A tryptophan near the C terminus of the target, a bacterial XRE family transcriptional regulator, marked one edge of the binding site. Beside it lay a helical surface of valines and isoleucines, with polar groups at the far end. Every structure and outcome described here, and so every statement about binding, came from computational prediction rather than measurement.

Target sequence: MGNKYTVPLNVGAIRESCFRPADKWTPPTGDELRYLLENVLNLSQEGLARHVGVNGRTVRRWVNGESDIAYSVWCILCIDAGLPPIWK

Starting minibinder, 65 residues: MTPEEAIKIAEKLKKEGKKPSKDGPPIIWYEIEGLIAKQLAKMDLSDSETYNILITLAKTMEALQ

The predicted pose of the binder on its target:
Amino acid sequence: MGNKYTVPLNVGAIRESCFRPADKWTPPTGDELRYLLENVLNLSQEGLARHVGVNGRTVRRWVNGESDIAYSVWCILCIDAGLPPIWK
Amino acid sequence: MTPEEAIKIAEKLKKEGKKPSKDGPPIIWYEIEGLIAKQLAKMDLSDSETYNILITLAKTMEALQ
Repeated sequence: MGNKYTVPLNVGAIRESCFRPADKWTPPTGDELRYLLENVLNLSQEGLARHVGVNGRTVRRWVNGESDIAYSVWCILCIDAGLPPIWK
Repeated sequence: MTPEEAIKIAEKLKKEGKKPSKDGPPIIWYEIEGLIAKQLAKMDLSDSETYNILITLAKTMEALQ
């Protein structure tokens, strides 16, 4: 079974535009990133930093909304979450 | 890091990490790697952070096979 009807991308936790190819992508807010990490992945901010090899301060900037998460990192997290590749 | 340097890293990782399948969609790989490398080069990331993200992406995509 596919998961297309088990992925309610428009439920309000994370905007649907966050799940689009790079040229139509809206970077998630810090709140949206935190939602994916905490409620879907059960991954800490330090865990994310280790997973993708960035400094913890870089992840804190993304979570606090001080800078946008890299599209490639978001793609990795979406795949880890069981979503189909968002770049298609 | 410059966009050209990031593109070279992405091409190297493609060659080293996941040999292209004859059935693989090379256009999709090219678009993701090129756009991602250019985007990462413009972000406030160190060269090592950019390299680590690209390696992790390559490993994640390899696991999708």

Helix 4 of the binder supplied most of the starting interface. Its E49, N52 and T56 formed hydrogen bonds to the target between H51 and T58, while I53, L57, T60, M61 and L64 covered the nonpolar surface running from target V54 to W87. Binder I32, I36, M43 and D44 added contacts outside this helix. Each mutant was built from, and compared with, the best design so far, called the baseline.

## Mutant 1: T56F

T56F ranked far worse than the starting design. In helix 4, the threonine had hydrogen-bonded to the backbone of target H51 and rested against H51, V52 and I76. With phenylalanine, no reliable complex was predicted, suggesting that a rigid ring was too bulky here.

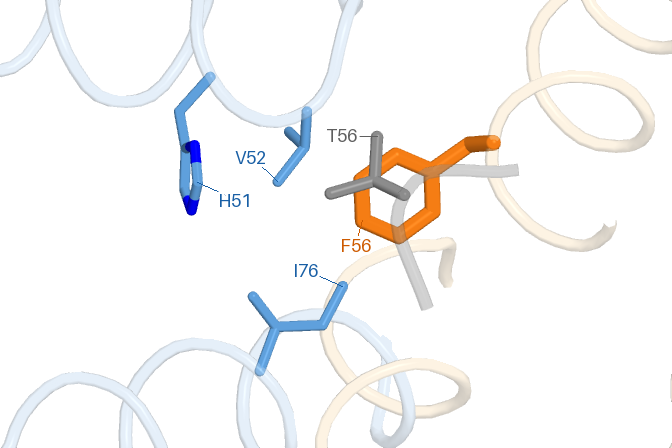
T56F overlaid on the earlier pose, with the old side chain gray, the new one orange and target H51, V52 and I76 blue. Throughout, dashed lines are the polar contacts of just the one model drawn; the text counts only contacts that most of the models share.

## Mutant 2: I36G+S46T+T56Q+E62L

I36G+S46T+T56Q+E62L was superior by the score and became the baseline. Q56 still lay against target H51, V52 and I76, without the threonine's hydrogen bond. Loop residue G36 only grazed target A22, Y71 and S72, and neither T46 nor L62 made a lasting contact. Binder L35 gained contact with target D23, while D44 lost its backbone hydrogen bond to target R61. No single mutation could be credited.

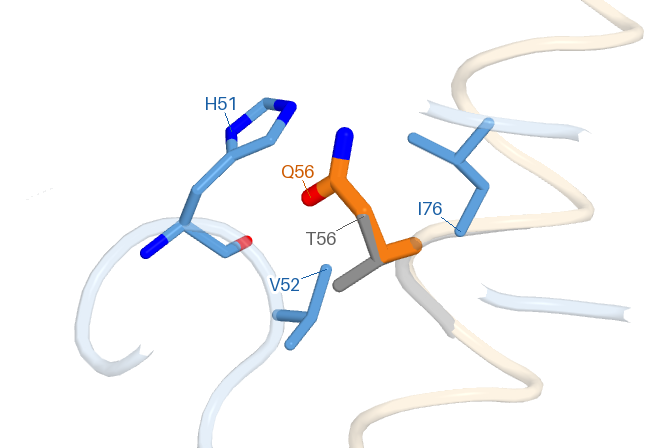
T56Q beside target H51, V52 and I76.

## Mutant 3: E49K

The charge reversal E49K was far inferior by the score. This helix 4 glutamate had leaned on target V54 and hydrogen-bonded to T58 and the backbone of N55. The mutant could not be placed with confidence, plausibly because a lysine side chain cannot accept hydrogen bonds as a carboxylate does.

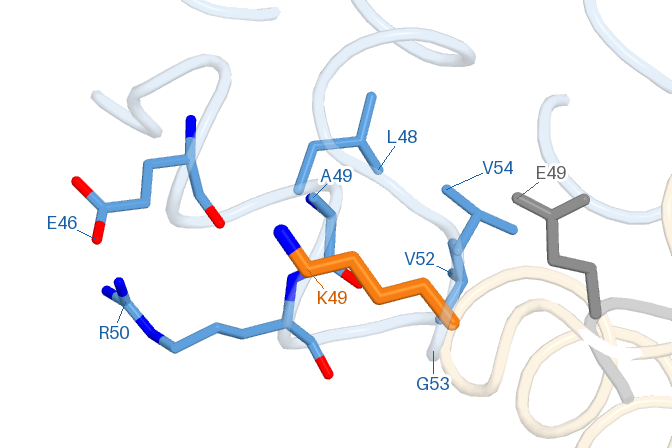
E49K overlaid on the earlier pose, near target residues including R50, G53 and V54.

## Mutant 4: D44W+L57Y+M61E+L64F

Together, D44W+L57Y+M61E+L64F ranked far worse. Binder L57, M61 and L64 had covered target I76, I79 and W87, whereas loop residue D44 had only brushed R61. No dependable pose emerged. Two rings and a charge may have spoiled the nonpolar face of helix 4, although their effects were not separated.

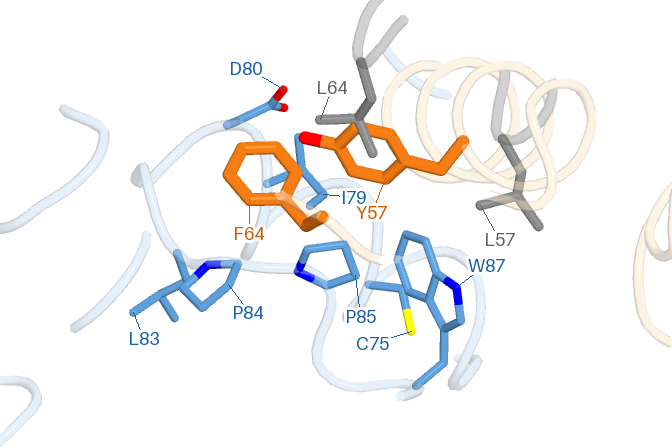
L57Y and L64F overlaid on the earlier pose, near target residues including C75, I79 and W87.

## Mutant 5: E33W+Q39M+N52Y+I53Y

By the score, E33W+Q39M+N52Y+I53Y was greatly inferior. Binder Q39 and N52 had hydrogen-bonded to the target backbone at Y71 and G53, I53 had sat against V54 and V73, and E33 had skimmed W87. The mutant's placement was uncertain. Loss of the two amides and crowding by the tyrosines were both possible causes.

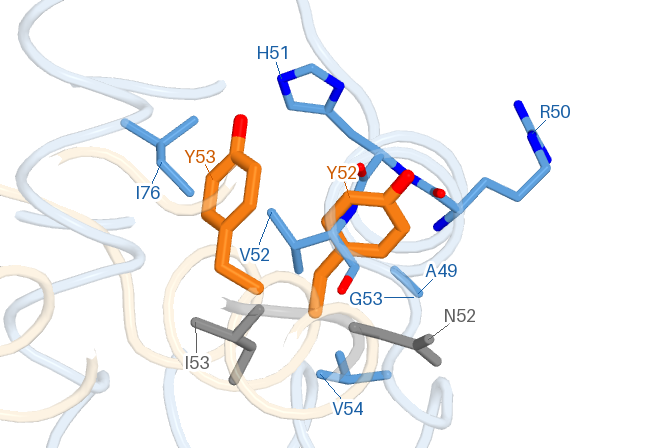
I53Y and N52Y overlaid on the earlier pose, near target residues including G53, V54 and I76.

## Mutant 6: E49Y

E49Y ranked far worse than the baseline. It removed the carboxylate that had engaged target N55 and T58, and no convincing complex was found. Since tyrosine is neutral, the earlier lysine result probably reflected more than an added positive charge.

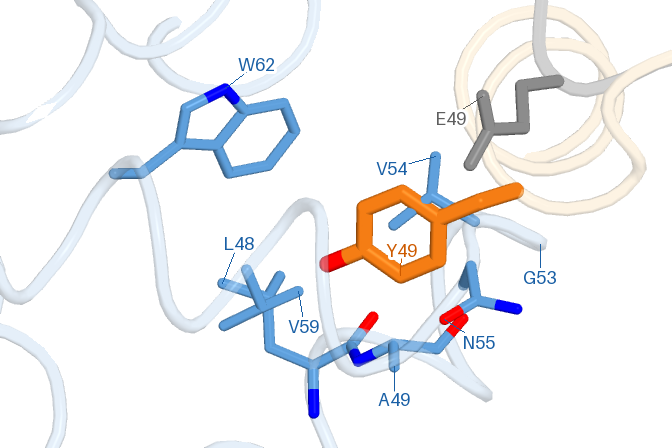
E49Y overlaid on the earlier pose, near target residues including V54, N55 and W62.

## Mutant 7: Q56E

Q56E ranked about level with the baseline and was not kept. Glutamate met the same target residues as glutamine: H51, V52 and I76. The two side chains are nearly identical in shape, so this position appeared to tolerate a negative charge.

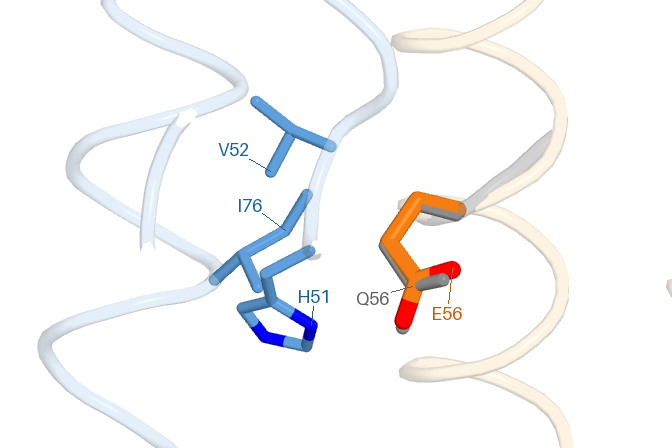
Q56E beside target H51, V52 and I76.

## Mutant 8: I53M

I53M proved far inferior by the score. Isoleucine had fitted against target V54 and V73, but methionine lay on S72, C75 and W87 in a different binding pose. Hydrophobicity alone was apparently insufficient, and the branched shape of isoleucine may have helped to hold helix 4 in register.

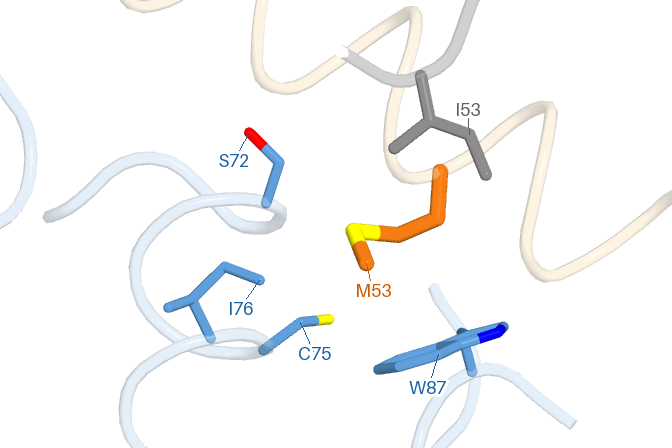
I53M with target S72, C75, I76 and W87, the old binder overlaid on the new pose.

## Mutant 9: I32F+L35H+M43K

I32F+L35H+M43K left the ranking essentially unchanged, and the baseline stood. In helix 2, F32 reached target Y71, S72 and C75 as well as the W87 that isoleucine had touched. In the binder's loops, H35 kept target A22 but lost D23, and K43 gave up A70. Binder Q39 and I53 also gained packing against target Y71 and S72, respectively. Gains and losses may have cancelled.

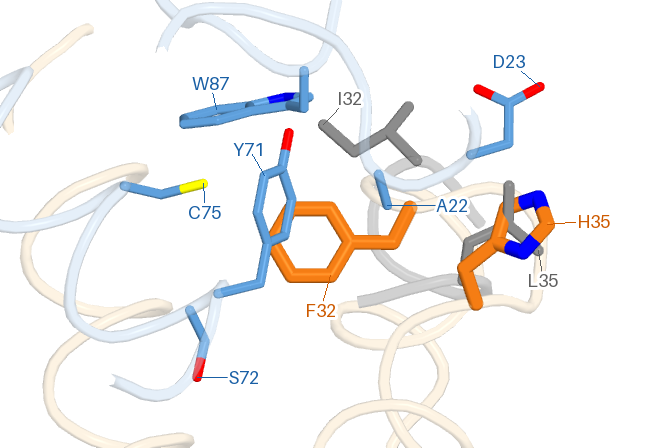
I32F and L35H with target A22, D23, Y71, S72, C75 and W87.

## Mutant 10: E33M+E49H+T60N

The combination E33M+E49H+T60N ranked far worse. Binder T60 had contacted target I76 and I79, E49 had bonded to N55 and T58, and E33 had scarcely reached W87. No reliable pose remained. Given the single mutants at position 49, losing that glutamate was a likely contributor.

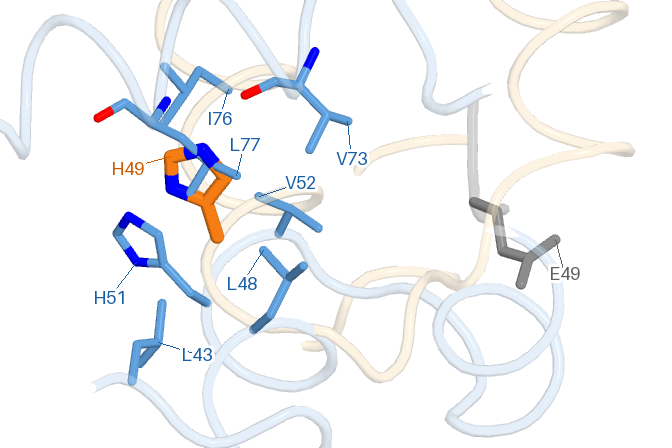
E49H overlaid on the earlier pose, near target residues including H51, V52, V73 and I76.

## Mutant 11: E33K+L45R+E49S+L57F

E33K+L45R+E49S+L57F was far inferior to the baseline by the score. S49 still touched target V54 but made neither of the glutamate's hydrogen bonds, perhaps for lack of reach. F57 added target W87 to I76, K33 remained marginal at W87, and R45 lost the leucine's faint contact with T58 and W62. The pose shifted, separating binder I32 from W87 and L35 from D23, and breaking the bond from Q39 to target Y71.

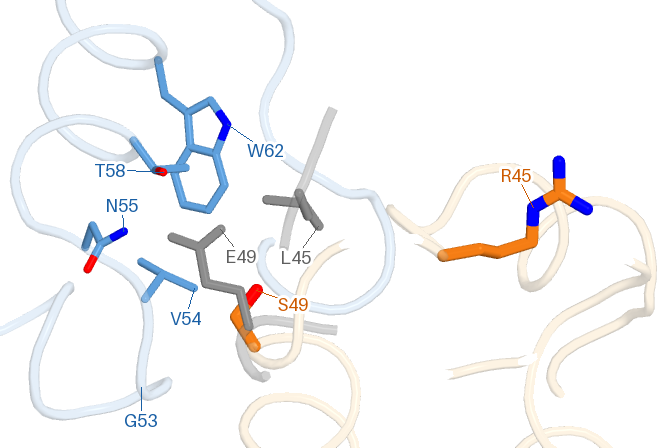
E49S and L45R with target G53, V54, N55, T58 and W62.

## Mutant 12: A37P+L40K+Q56M

A37P+L40K+Q56M was comparable by the score and was not carried forward. M56 preserved the glutamine's contacts with target H51, V52 and I76, suggesting that a polar tip was optional. In helix 3, position 37 stayed off the interface, and K40 lost the leucine's light touch on target A70 and S72. Binder L35 also parted from target D23.

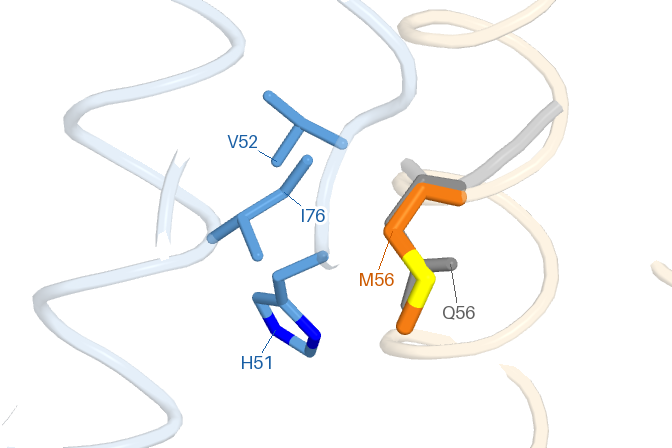
Q56M beside target H51, V52 and I76.

## Mutant 13: M43I

With M43I, the design ranked far worse. The loop methionine had rested on target A70, whereas isoleucine found no steady partner. The binder shifted, and its I32, L35 and Q39 lost their respective interactions with W87, D23 and Y71. Because K43 had also lost A70 in mutant 9 without a net penalty, the cause may instead have been the effect of a β-branched residue on the loop's shape.

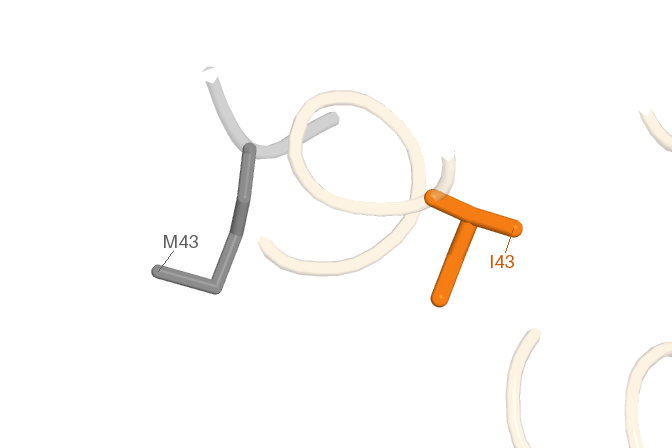
M43I with the old binder overlaid on the new pose and no target residue close enough to draw.

## Mutant 14: K22E

K22E ranked far better and became the baseline. Neither residue at this loop position made steady contact with the target. Elsewhere, binder L35 left target D23, gained a backbone hydrogen bond to S72 and settled against W87, which binder I32 no longer contacted. D44 regained its backbone bond to target R61. The charge reversal may have acted through loop conformation or long-range electrostatics, but direct contacts did not explain it.

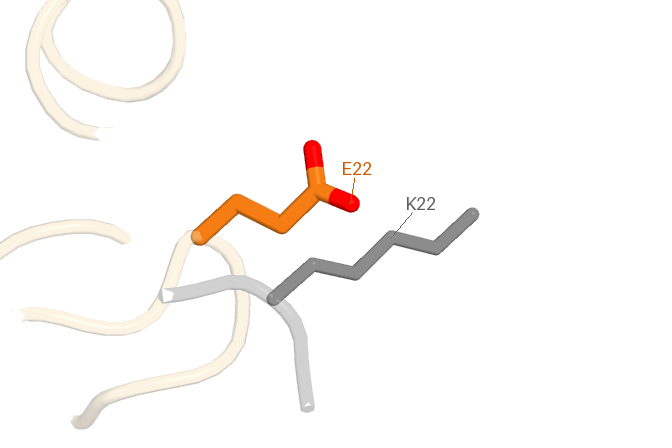
K22E, with no target residue close enough to draw.

## Mutant 15: I32K+E33Q+K42E

By the score, I32K+E33Q+K42E was superior, and all three mutations entered the baseline. Position 32 in helix 2 and position 42 in helix 3 lacked steady target contacts both before and after, and Q33 grazed target W87 as E33 had. The backbone bond from binder D44 to target R61 disappeared again. These contacts did not account for the improvement.

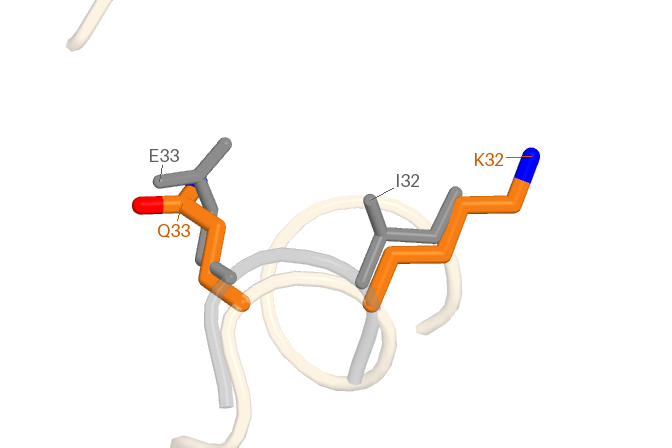
E33Q and I32K, with no target residue near enough to show.

## Mutant 16: L57Y

L57Y alone was far inferior by the score. The tyrosine in helix 4 retained the leucine's contact with target I76 and extended to S72. Binder L35 lost its backbone bond to S72 and its contact with C75, and binder L40 also came away from S72. The larger side chain probably competed with these residues for space.

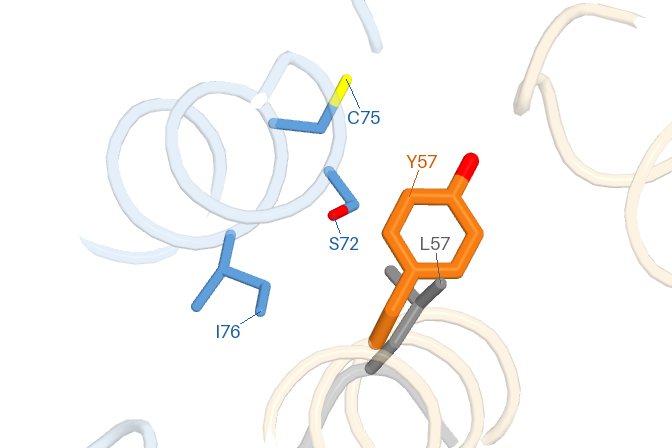
L57Y beside target S72, C75 and I76.

## Mutant 17: L35E+G36I+M43E+Q56T

L35E+G36I+M43E+Q56T ranked far worse than the baseline. T56 recovered its hydrogen bond to target H51, but positions 35 and 36 lost their backbone bonds to S72. E35 exchanged the leucine's packing on target C75 and W87 for glancing contact with A22 and Y71, I36 lay against S72 and W87, and E43 left A70 to brush D68. As the pose shifted, binder Q39, L40 and L64 lost interactions with Y71, S72 and W87, respectively. Disruption of the loop at 35 and 36 was a plausible cause, though it was not isolated.

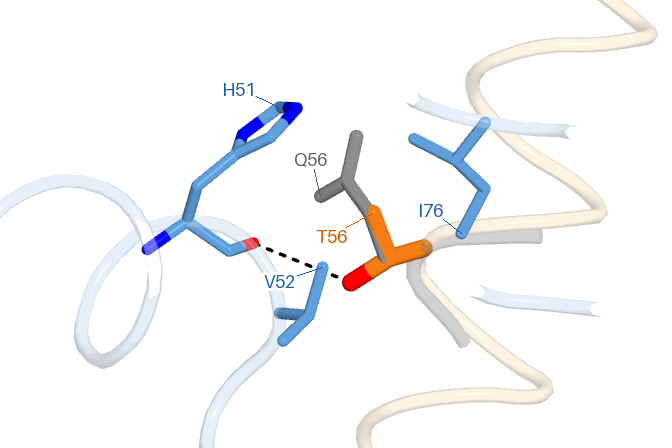
Q56T beside target H51, V52 and I76.

## The final design and the target's preferences

The best design overall was mutant 15, which ranked far better than the start and carried K22E+I32K+E33Q+I36G+K42E+S46T+T56Q+E62L.

Final sequence: MTPEEAIKIAEKLKKEGKKPSEDGPPIIWYEKQGLGAKQLAEMDLTDSETYNILIQLAKTMLALQ

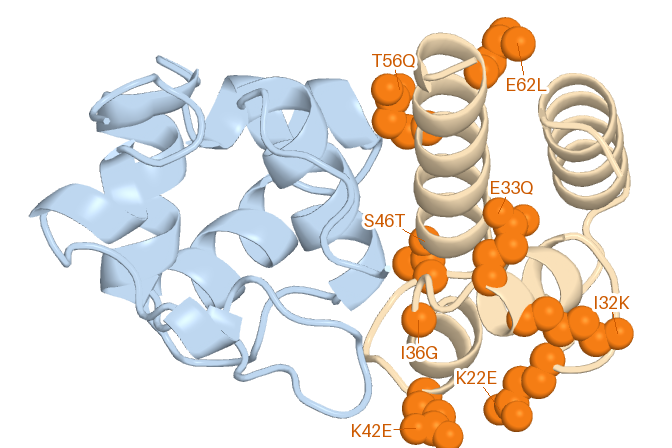
The whole final complex, with the target pale blue, the binder pale orange and side chains that differ from the start as orange spheres.

The predictions favored a binder helix with a polar anchor at one end and a closely fitted, largely aliphatic face along its length. At the anchor, E49 hydrogen-bonded to target N55 and T58, and N52 to G53. Along the face, I53 met target V54 and V73, while L57, T60, M61 and L64 covered I76, I79 and W87. Position 56 was more permissive, accommodating threonine, glutamine, glutamate or methionine.

Outside this helix, the favored design used the backbones of L35 and G36 to bond to target S72, with the leucine side chain against C75 and W87. Binder Q39 bonded to the Y71 backbone, L40 rested on S72, and M43 on A70. Glutamate was preferred to lysine at binder position 22, although it lay outside the contact surface.

The predictions argued against replacing E49, placing aromatic rings at 56 or 57, and making even the conservative-looking swaps I53M and M43I. For predicted binding, they favored a carboxylate at 49, a branched isoleucine at 53, leucine at 57 and room for the binder's loop to reach target S72.